Minibinder design against 2-C-methyl-D-erythritol 4-phosphate cytidylyltransferase

Target sequence, from the Clostridium botulinum enzyme: MVSAIVVAGGKGKRMGTVQSKQYLSLNGKPILYYTIKSFLDCKLVDNIILVVPSHEIDYCEKEILEKNSLKVNKIVAGGDERYDSVYNGLIEAKGSDIVLIHDGVRPFVSKETIENAIKYSEEYGAAAPGVMPKDTIKIIDDNRFSIDTPNRSHLISVQTPQAFKFDLIYDCHKKIKNENVNITDDTMVAEYFGNKVYIYPGEYTNIKITTPEDLIIGEYLVNR

Starting minibinder, 75 residues: NIEARLQRILDTYGQMLDDLNDDEFEDFAEFAARRLILEDNGNEGSDELDDDGEEALREYKRQLREARRRRRQRQ

Co-folded model of the target and the binder:
């Protein structure tokens, strides 16, 4: 049993801004349409759980799903922070062997990346795609001077879907609620409790769309 | 302004754009510059440029080609 949790609009206090971005149009369809379609088109994914702000559930059912002939297995209300929204999705994913956690604003995830997420999480317990930076990366101080240049061959920009054996990540999310830590993604949650995360090659086209400039790239990718 | 927005796109997506061949990059450059020119003119519902827009489009494409060359020299 493989469940995909698609998290949309679950991180901000400024609901209008978040709602506006995730429903922006790419080639006549909302961004979220493409993201959901990617998982619907993957036969290895048995269950799709969409997590959105509670006040957007009716909008998503009508304007995103029904209007575009999409079906997901469950729509779940998000929480105050991204990790709360993920946790709410994990509750609805009980009974799964593998869970994929994916950003709703990453509409170009490939079937290969989704399949690798399943494969490597089955093998290693926790896995995520990533891409090596092509530019030199600097560590800077508070005055904007460069103080170090990390070895680029050991650097990865991590993407989603981030995939886990269900019990592994569910237990980590239950425990993290009692910690005072700044969580940026689910690999960090797993690592905090001592779990290793396997990184496999992702794709540079697996971008987040959150700004007007991102949207221009997104439209190029859809229309090429 | 349009130049600043194009530069932000190149800065953010340079890694993805580096994998494009020359023809694909030309398609991207045309698409991105045309979109921004139309948006700046308030003609977001149209894909047609007037003569001034077509001239601006050619200039932005030249700038993008030059920026691509400079980026590749640094790598």
């Amino acid at each position: 049993m493989v469940s995909a949790i698609v998290v949309a609009g679950g991180k901000g206090k400024r609901m209008g801004t978040v709602q506006s971005k995730q429903y922006l149009s790419l080639n006549g369809k909302p961004i979220l349409y493409y993201t959901i379609k990617s998982f619907l088109d993957c036969k290895l994914v048995d269950n799709i759980i969409l997590v959105v702000p509670s006040h957007e559930i009716d909008y998503c059912e009508k304007e995103i799903l029904e209007k575009n002939s999409l079906k997901v297995n469950k729509i779940v209300a998000g929480g105050d922070e991204r990790y709360d929204s993920v946790y709410n999705g994990l509750i609805e994913a009980k009974g799964s062997d593998i869970v994929l956690i994916h950003d709703g604003v990453r509409p170009f995830v490939s079937k290969e990346t989704i399949e690798n997420a399943i494969k490597y999480s089955e093998e290693y317990g926790a896995a995520a795609p990533g891409v090596m930076p092509k530019d030199t990366i600097k560590i800077i101080d508070d005055n904007r001077f460069s103080i170090d240049t990390p070895n680029r061959s050991h650097l990865i920009s991590v993407q989603t879907p981030q995939a886990f054996k269900f019990d592994l990540i569910y237990d980590c999310h239950k425990k993290i609620k009692n910690e005072n830590v700044n969580i940026t993604d689910d690999t960090m949650v797993a690592e905090y409790f001592g779990n290793k995360v396997y990184i496999y090659p992702g794709e540079y086209t697996n971008i987040k769309i959150t700004t007007p400039e991102d949207l221009i790239i997104g439209e190029y990718l859809v229309n090429r | 302004n349009i130049e600043a927005r194009l530069q932000r796109i190149l800065d953010t997506y340079g890694q993805m754009l580096d994998d494009l061949n020359d023809d694909e990059f030309e398609d991207f450059a045309e698409f991105a510059a045309r979109r921004l020119i139309l948006e700046d003119n308030g003609n977001e519902g149209s894909d047609e440029l007037d003569d001034d827009g077509e001239e601006a489009l050619r200039e932005y494409k030249r700038q993008l080609r030059e920026a691509r060359r400079r980026r590749r020299q640094r790598q």

The site on this cytidylyltransferase centres on a helical stretch where nonpolar I216, I217, Y220 and L221 lie among acidic E213, D214 and E219. Target loops add Y204, T205 and I207, along with K134 and D135. The binder meets this surface mainly with its first two helices.

All structures and outcomes here are computed predictions, untested by experiment. Each candidate is made from the baseline, the best design so far, and compared with it. Replacements always refer to the binder.

1. Is I9->Y + D18->W + R71->K bad news for binding? Yes, predicted binding is far worse. In the baseline, I9 of helix 1 rests against target E213, I216 and I217, D18 touches target K134, and R71 of helix 3 pairs with target D135. The candidate cannot be placed reliably. Tyrosine may crowd the target helix, but no replacement is tested separately.

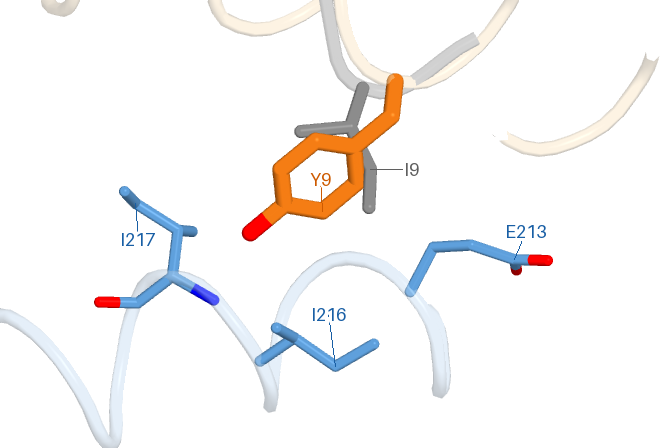
I9->Y beside target E213, I216 and I217, with the old side chain gray, the new one orange and target residues blue. Dashes in these pictures mark polar contacts in a single prediction; the discussion ignores those that don't recur across predictions.

2. If we swap in R8->Y + E24->I + L36->Y, does the binder hold on any differently? Yes, its predicted hold is far weaker, with no dependable docking position. Beforehand, R8 of helix 1 forms a salt bridge with target E213, while in helix 2, E24 has a backbone hydrogen bond to target Y220 and L36 meets target I216. Lost charge or added bulk could be responsible.

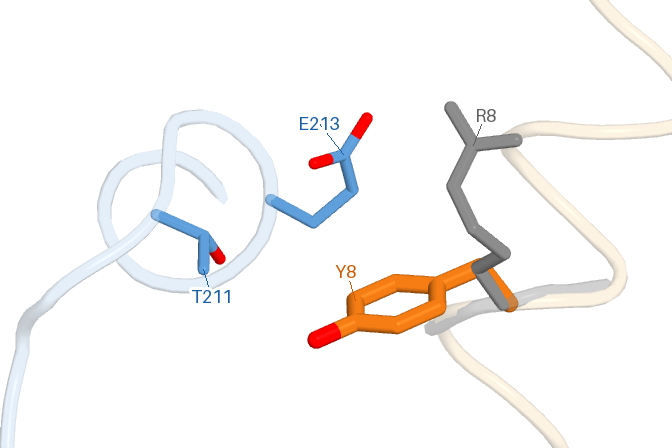
R8->Y with target T211 and E213.

3. Does M16->Y + D27->F + F28->M improve or worsen binding? It worsens it in the prediction. On helix 1, Y16 gives up methionine's contact with target I217, reaches target Y220 and L221, and hydrogen bonds to target R224. On helix 2, F27 settles against target Y220, and M28 keeps phenylalanine's partners, target I217 and Y220. The added contacts may fit less well than those they replace.

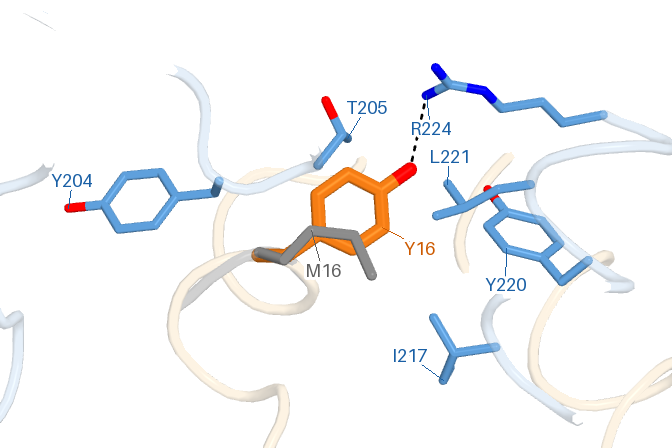
M16->Y among target Y204, T205, I217, Y220, L221 and R224.

4. If we make L36->M, do we lose affinity? Yes, predicted affinity falls. Both side chains lie against target I216 from helix 2, so the contacts do not explain the drop. Possibly branched leucine suits this nonpolar spot better than flexible methionine.

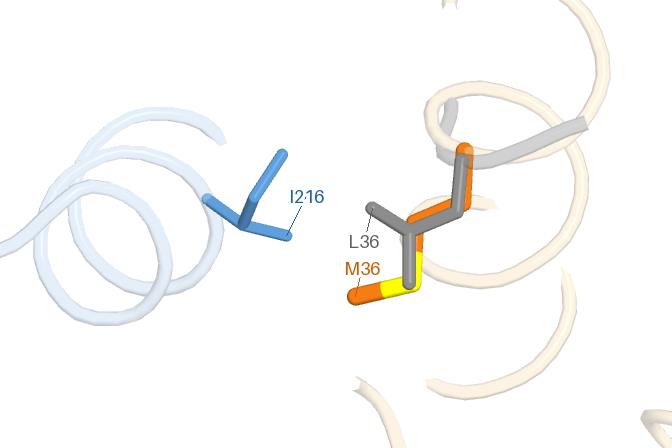
L36->M next to target I216.

5. Does binding rise after L20->E? No, it is predicted to fall. L20, in the loop after helix 1, leans on target Y220, whereas glutamate finds no lasting partner. Binder Y13 also loses its contact with target I207 and its hydrogen bond to target D214. Putting a charge in place of this nonpolar contact seems to unsettle the wider interface.

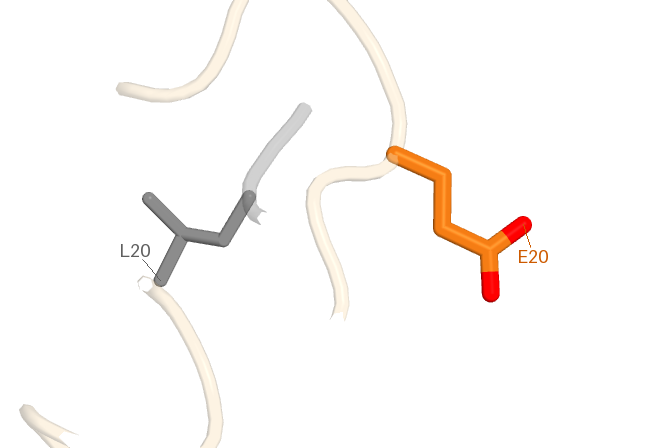
L20->E, with the old binder overlaid on the new pose and no target residue near enough to draw.

6. Is Q15->G + M16->F + D19->Q bad news for binding? No, it is predicted to be about neutral, and the baseline stays. In helix 1, G15 loses glutamine's hydrogen bonds with target K134, and Q19 loses aspartate's salt bridge to it. F16 trades target Y204 and I217 for Y220 and L221. Binder D18 now pairs with target K134, which may offset the losses.

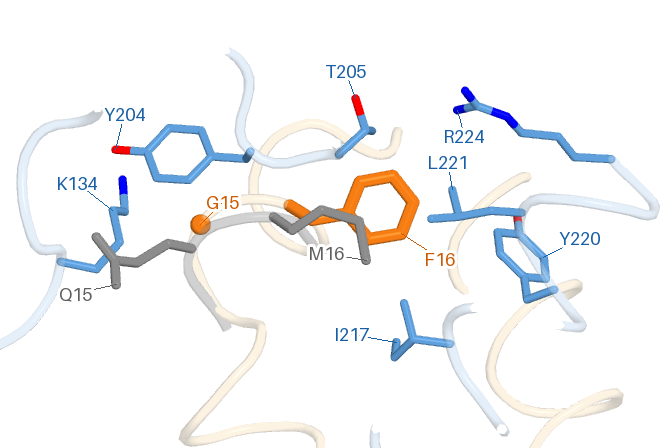
M16->F and Q15->G with target K134, Y204, T205, I217, Y220 and L221.

7. With M16->F alone, does the binder hold on any differently? Yes, its modelled hold weakens. The ring keeps target Y204 and T205 and gains Y220 and L221, but leaves I217. It may fit this hollow less comfortably than methionine. By inference, the other replacements in candidate 6 make up for its cost.

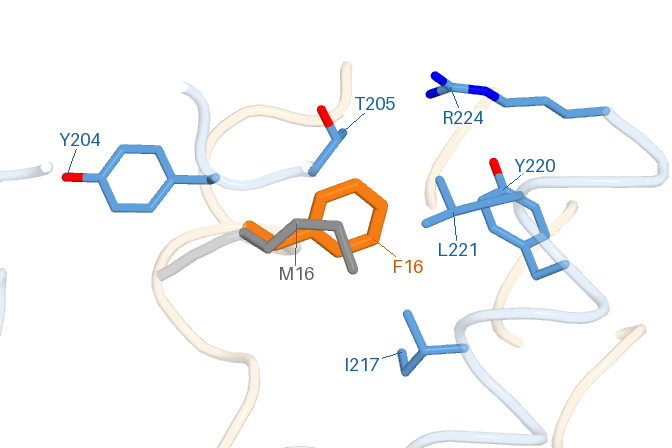
M16->F among target Y204, T205, I217, Y220 and L221.

8. Can you tell whether R5->N + Y13->W + F31->W + R35->Y improves or worsens binding? It greatly worsens predicted binding, leaving no trustworthy arrangement of the complex. The replacements remove the arginines that pair with target E213 and E219. They also enlarge Y13 of helix 1, which hydrogen bonds to target D214, and F31 of helix 2, which lies on target E219 and Y220. Both lost charge pairing and crowding are plausible causes.

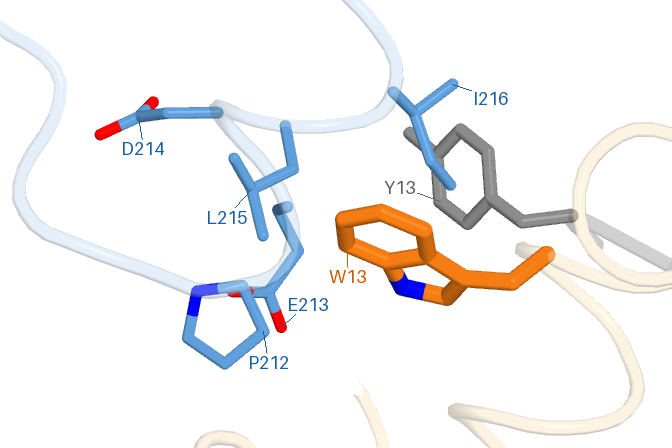
Y13->W near target P212 through I216, with the old binder overlaid on the new pose.

9. If we make Q15->F, do we lose affinity? Yes, computed affinity drops. Phenylalanine still touches target K134 and Y204, but the hydrogen bonds with K134 disappear, and neighbouring binder M16 comes away from target Y204 and I217. A bulky ring here may keep helix 1 from seating properly.

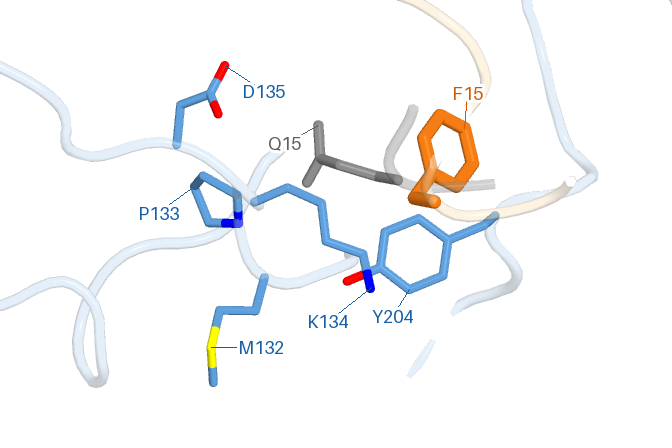
Q15->F beside target M132, P133, K134, D135 and Y204.

10. Does binding rise after D19->F? No, it falls in the prediction. This helix 1 position exchanges a salt bridge with target K134 for contact with target Y204, and binder R71 loses its pairing with target D135. New hydrogen bonds form elsewhere on helix 1, suggesting that the ring forces a rearrangement that does not pay for itself.

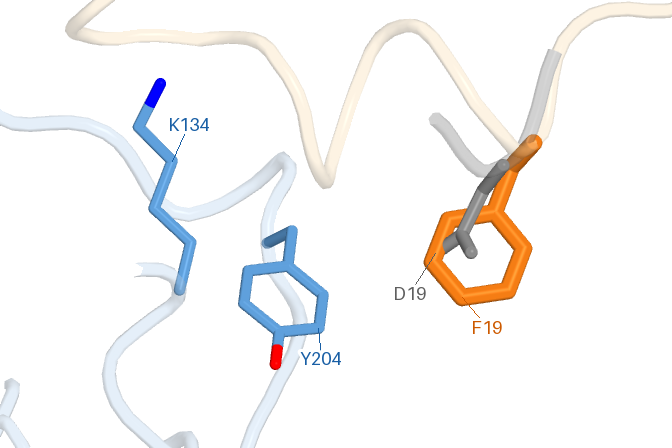
D19->F with target K134 and Y204.

11. Is R8->H + M16->I + F28->Y + R35->H bad news for binding? Yes, the predicted loss is large. I16 adds contact with target L221, and Y28 with target I216. However, the shorter, mostly neutral histidines make no salt bridges with target E213 and E219, and binder D19 parts from target K134. Losing these charge pairs together may outweigh the extra packing.

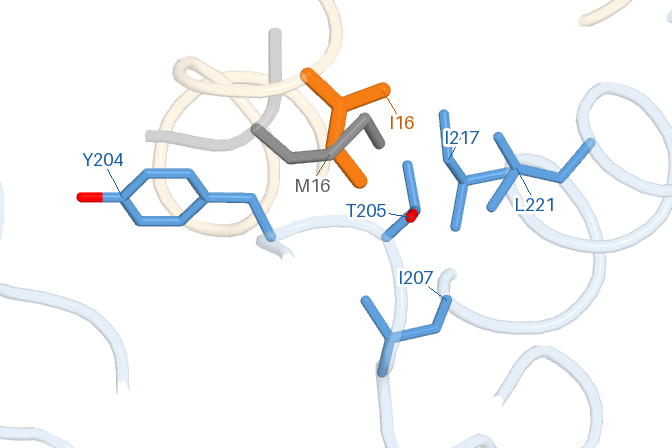
M16->I among target Y204, T205, I207, I217 and L221.

12. If we swap in F31->L, does the binder hold on any differently? Yes, it is predicted to hold better, and this becomes the baseline. On helix 2, leucine stays against target E219 but gives up the ring's contact with target Y220. No new contact explains the gain, though a smaller nonpolar side chain may let the helices meet more easily.

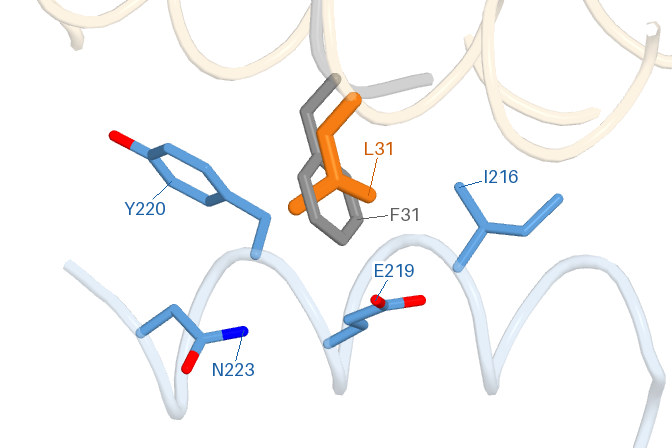
F31->L beside target I216, E219, Y220 and N223.

13. Does Y13->M + Q15->W + L31->Y improve or worsen binding? It worsens predicted binding sharply, and the binder's placement becomes uncertain. Methionine lacks the ring and hydroxyl that Y13 presents to target I207, D214 and I217. Tryptophan adds bulk where Q15 meets the target loop around K134, and tyrosine restores a ring opposite target E219. Any of these could contribute.

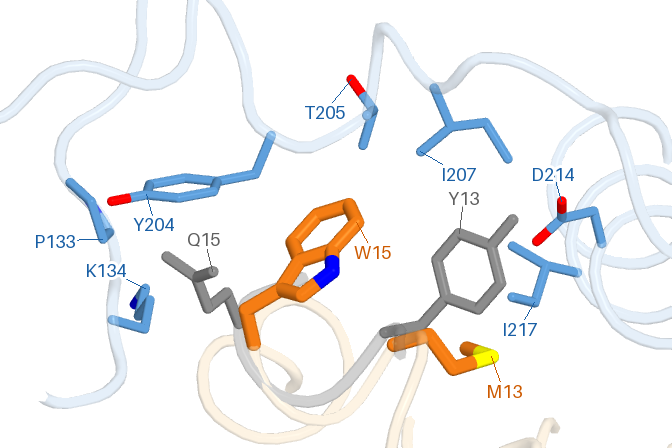
Q15->W and Y13->M with target P133, K134, Y204, I207, D214 and I217.

14. If we make Q15->G + N41->A + R62->E, do we lose affinity? No, predicted affinity rises, and all three enter the baseline. Glycine keeps a backbone hydrogen bond to target K134 while shedding glutamine's other contacts with target M132, P133, K134 and Y204. Positions 41 in helix 2 and 62 in helix 3 have no stable target partner before or after. Relief of crowding at 15 is plausible, as are effects on the binder's fold or charge.

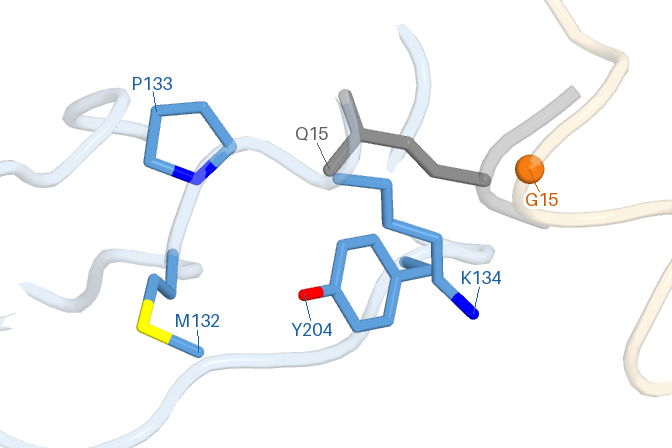
Q15->G beside target M132, P133, K134 and Y204.

15. Does binding rise after R8->Y? No, predicted binding stays about level, so R8 is kept. Tyrosine still lies against target E213 and trades the salt bridge for a hydrogen bond to target D214, perhaps an even exchange. This suggests that R8->Y alone does not account for candidate 2, although the baseline differs.

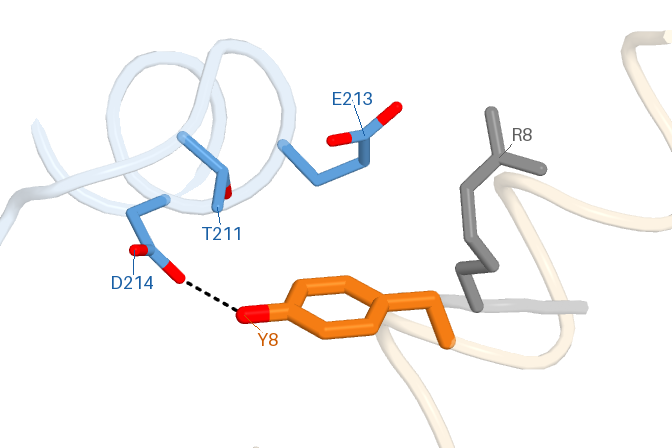
R8->Y with target T211, E213 and D214.

16. Is Y13->H + D27->R + E30->D + D47->T bad news for binding? Yes, though the predicted loss is slight. H13 keeps target I207 and I217 and the hydrogen bond to target D214, but the smaller ring no longer presses against that aspartate. Position 27 still only grazes target Y220, while 30 in helix 2 and 47 in a loop remain unengaged. Binder G15 and D19 lose their bonds to target K134, which may also matter.

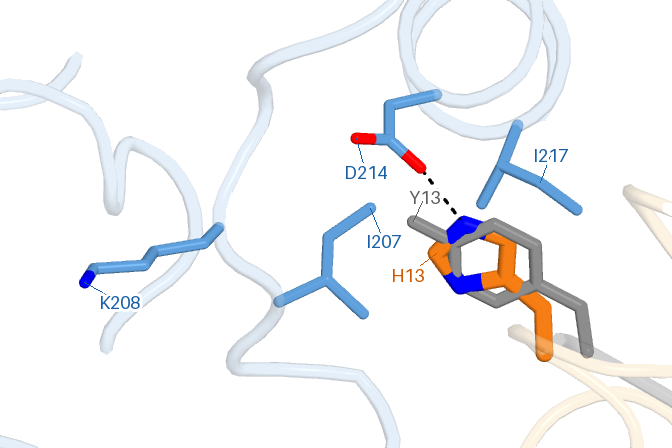
Y13->H among target I207, K208, D214 and I217.

17. If we swap in Y13->H + M16->F + N43->R + L57->H, does the binder hold on any differently? Yes, its expected hold is weaker. H13 behaves as before, and the bonds to target K134 are again lost. F16 adds target Y204, Y220 and L221 while keeping T205 and I217, so losing I217 cannot be the general explanation for phenylalanine's results. Loop position 43 and helix 3 position 57 make no lasting target contact.

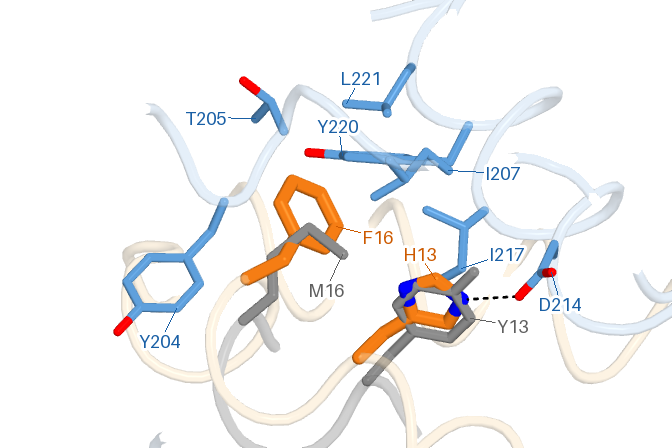
M16->F and Y13->H with target Y204, T205, I207, D214, I217, Y220 and L221.

18. Does M16->L + D19->Q + D52->E + L57->H improve or worsen binding? It improves predicted binding, and all four are kept. L16 retains target T205 and exchanges I217 for Y204 and L221. Q19 rests on target Y204 in place of the salt bridge to target K134. Positions 52 and 57 of helix 3 stay outside the interface. Binder R35 gains packing against target I216 and E219, while binder I9 leaves target I216 and I217. A better fit around target Y204 is plausible, but no single replacement can take the credit.

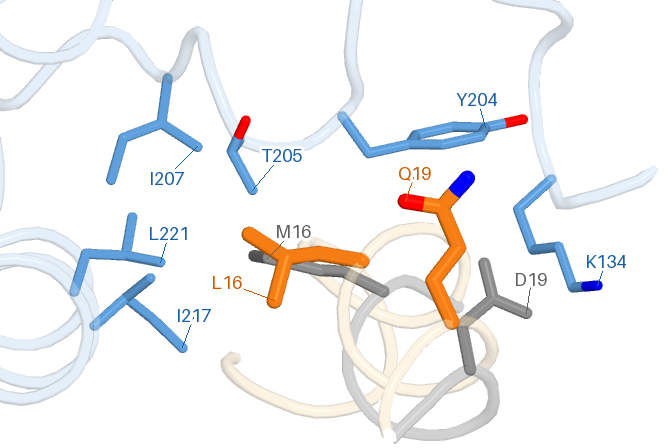
M16->L and D19->Q with target K134, Y204, T205, I207, I217 and L221.

Candidate 18 is the best overall, with a confidently modelled interface and far better predicted binding than the start. It carries Q15->G + M16->L + D19->Q + F31->L + N41->A + D52->E + L57->H + R62->E.

Final sequence: NIEARLQRILDTYGGLLDQLNDDEFEDFAELAARRLILEDAGNEGSDELDDEGEEAHREYKEQLREARRRRRQRQ

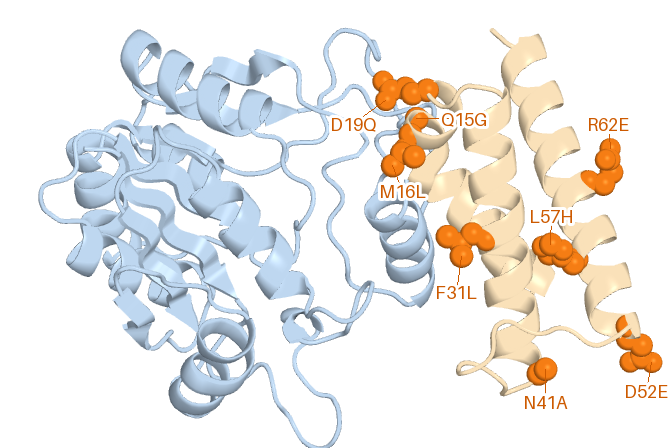
The whole final complex, with the target pale blue, the binder pale orange and side chains that differ from the start as orange spheres.

The predictions favor a nonpolar binder face over the target helix: L20, F28 and L31 around target Y220, L36 on target I216, and L16 between target Y204, T205 and L221. Single replacements support leucine over glutamate at 20, over phenylalanine at 31 and over methionine at 36. Binder Y13 supplies both a ring against target I207 and I217 and a hydrogen bond to target D214. Every candidate that changes it fares worse, though always alongside other replacements.

Around that face, the predictions favor arginines opposite the target's acids, with R5 and R8, beside I9, at target E213 and R35 at target E219. Position 8 also tolerates tyrosine. Near the target loops, the favored design has glycine at 15 and glutamine at 19, both supported only in combinations. The main thing to avoid is extra aromatic bulk: phenylalanine at 15, 16 or 19 lowers predicted binding in each case, even where it reaches new target residues.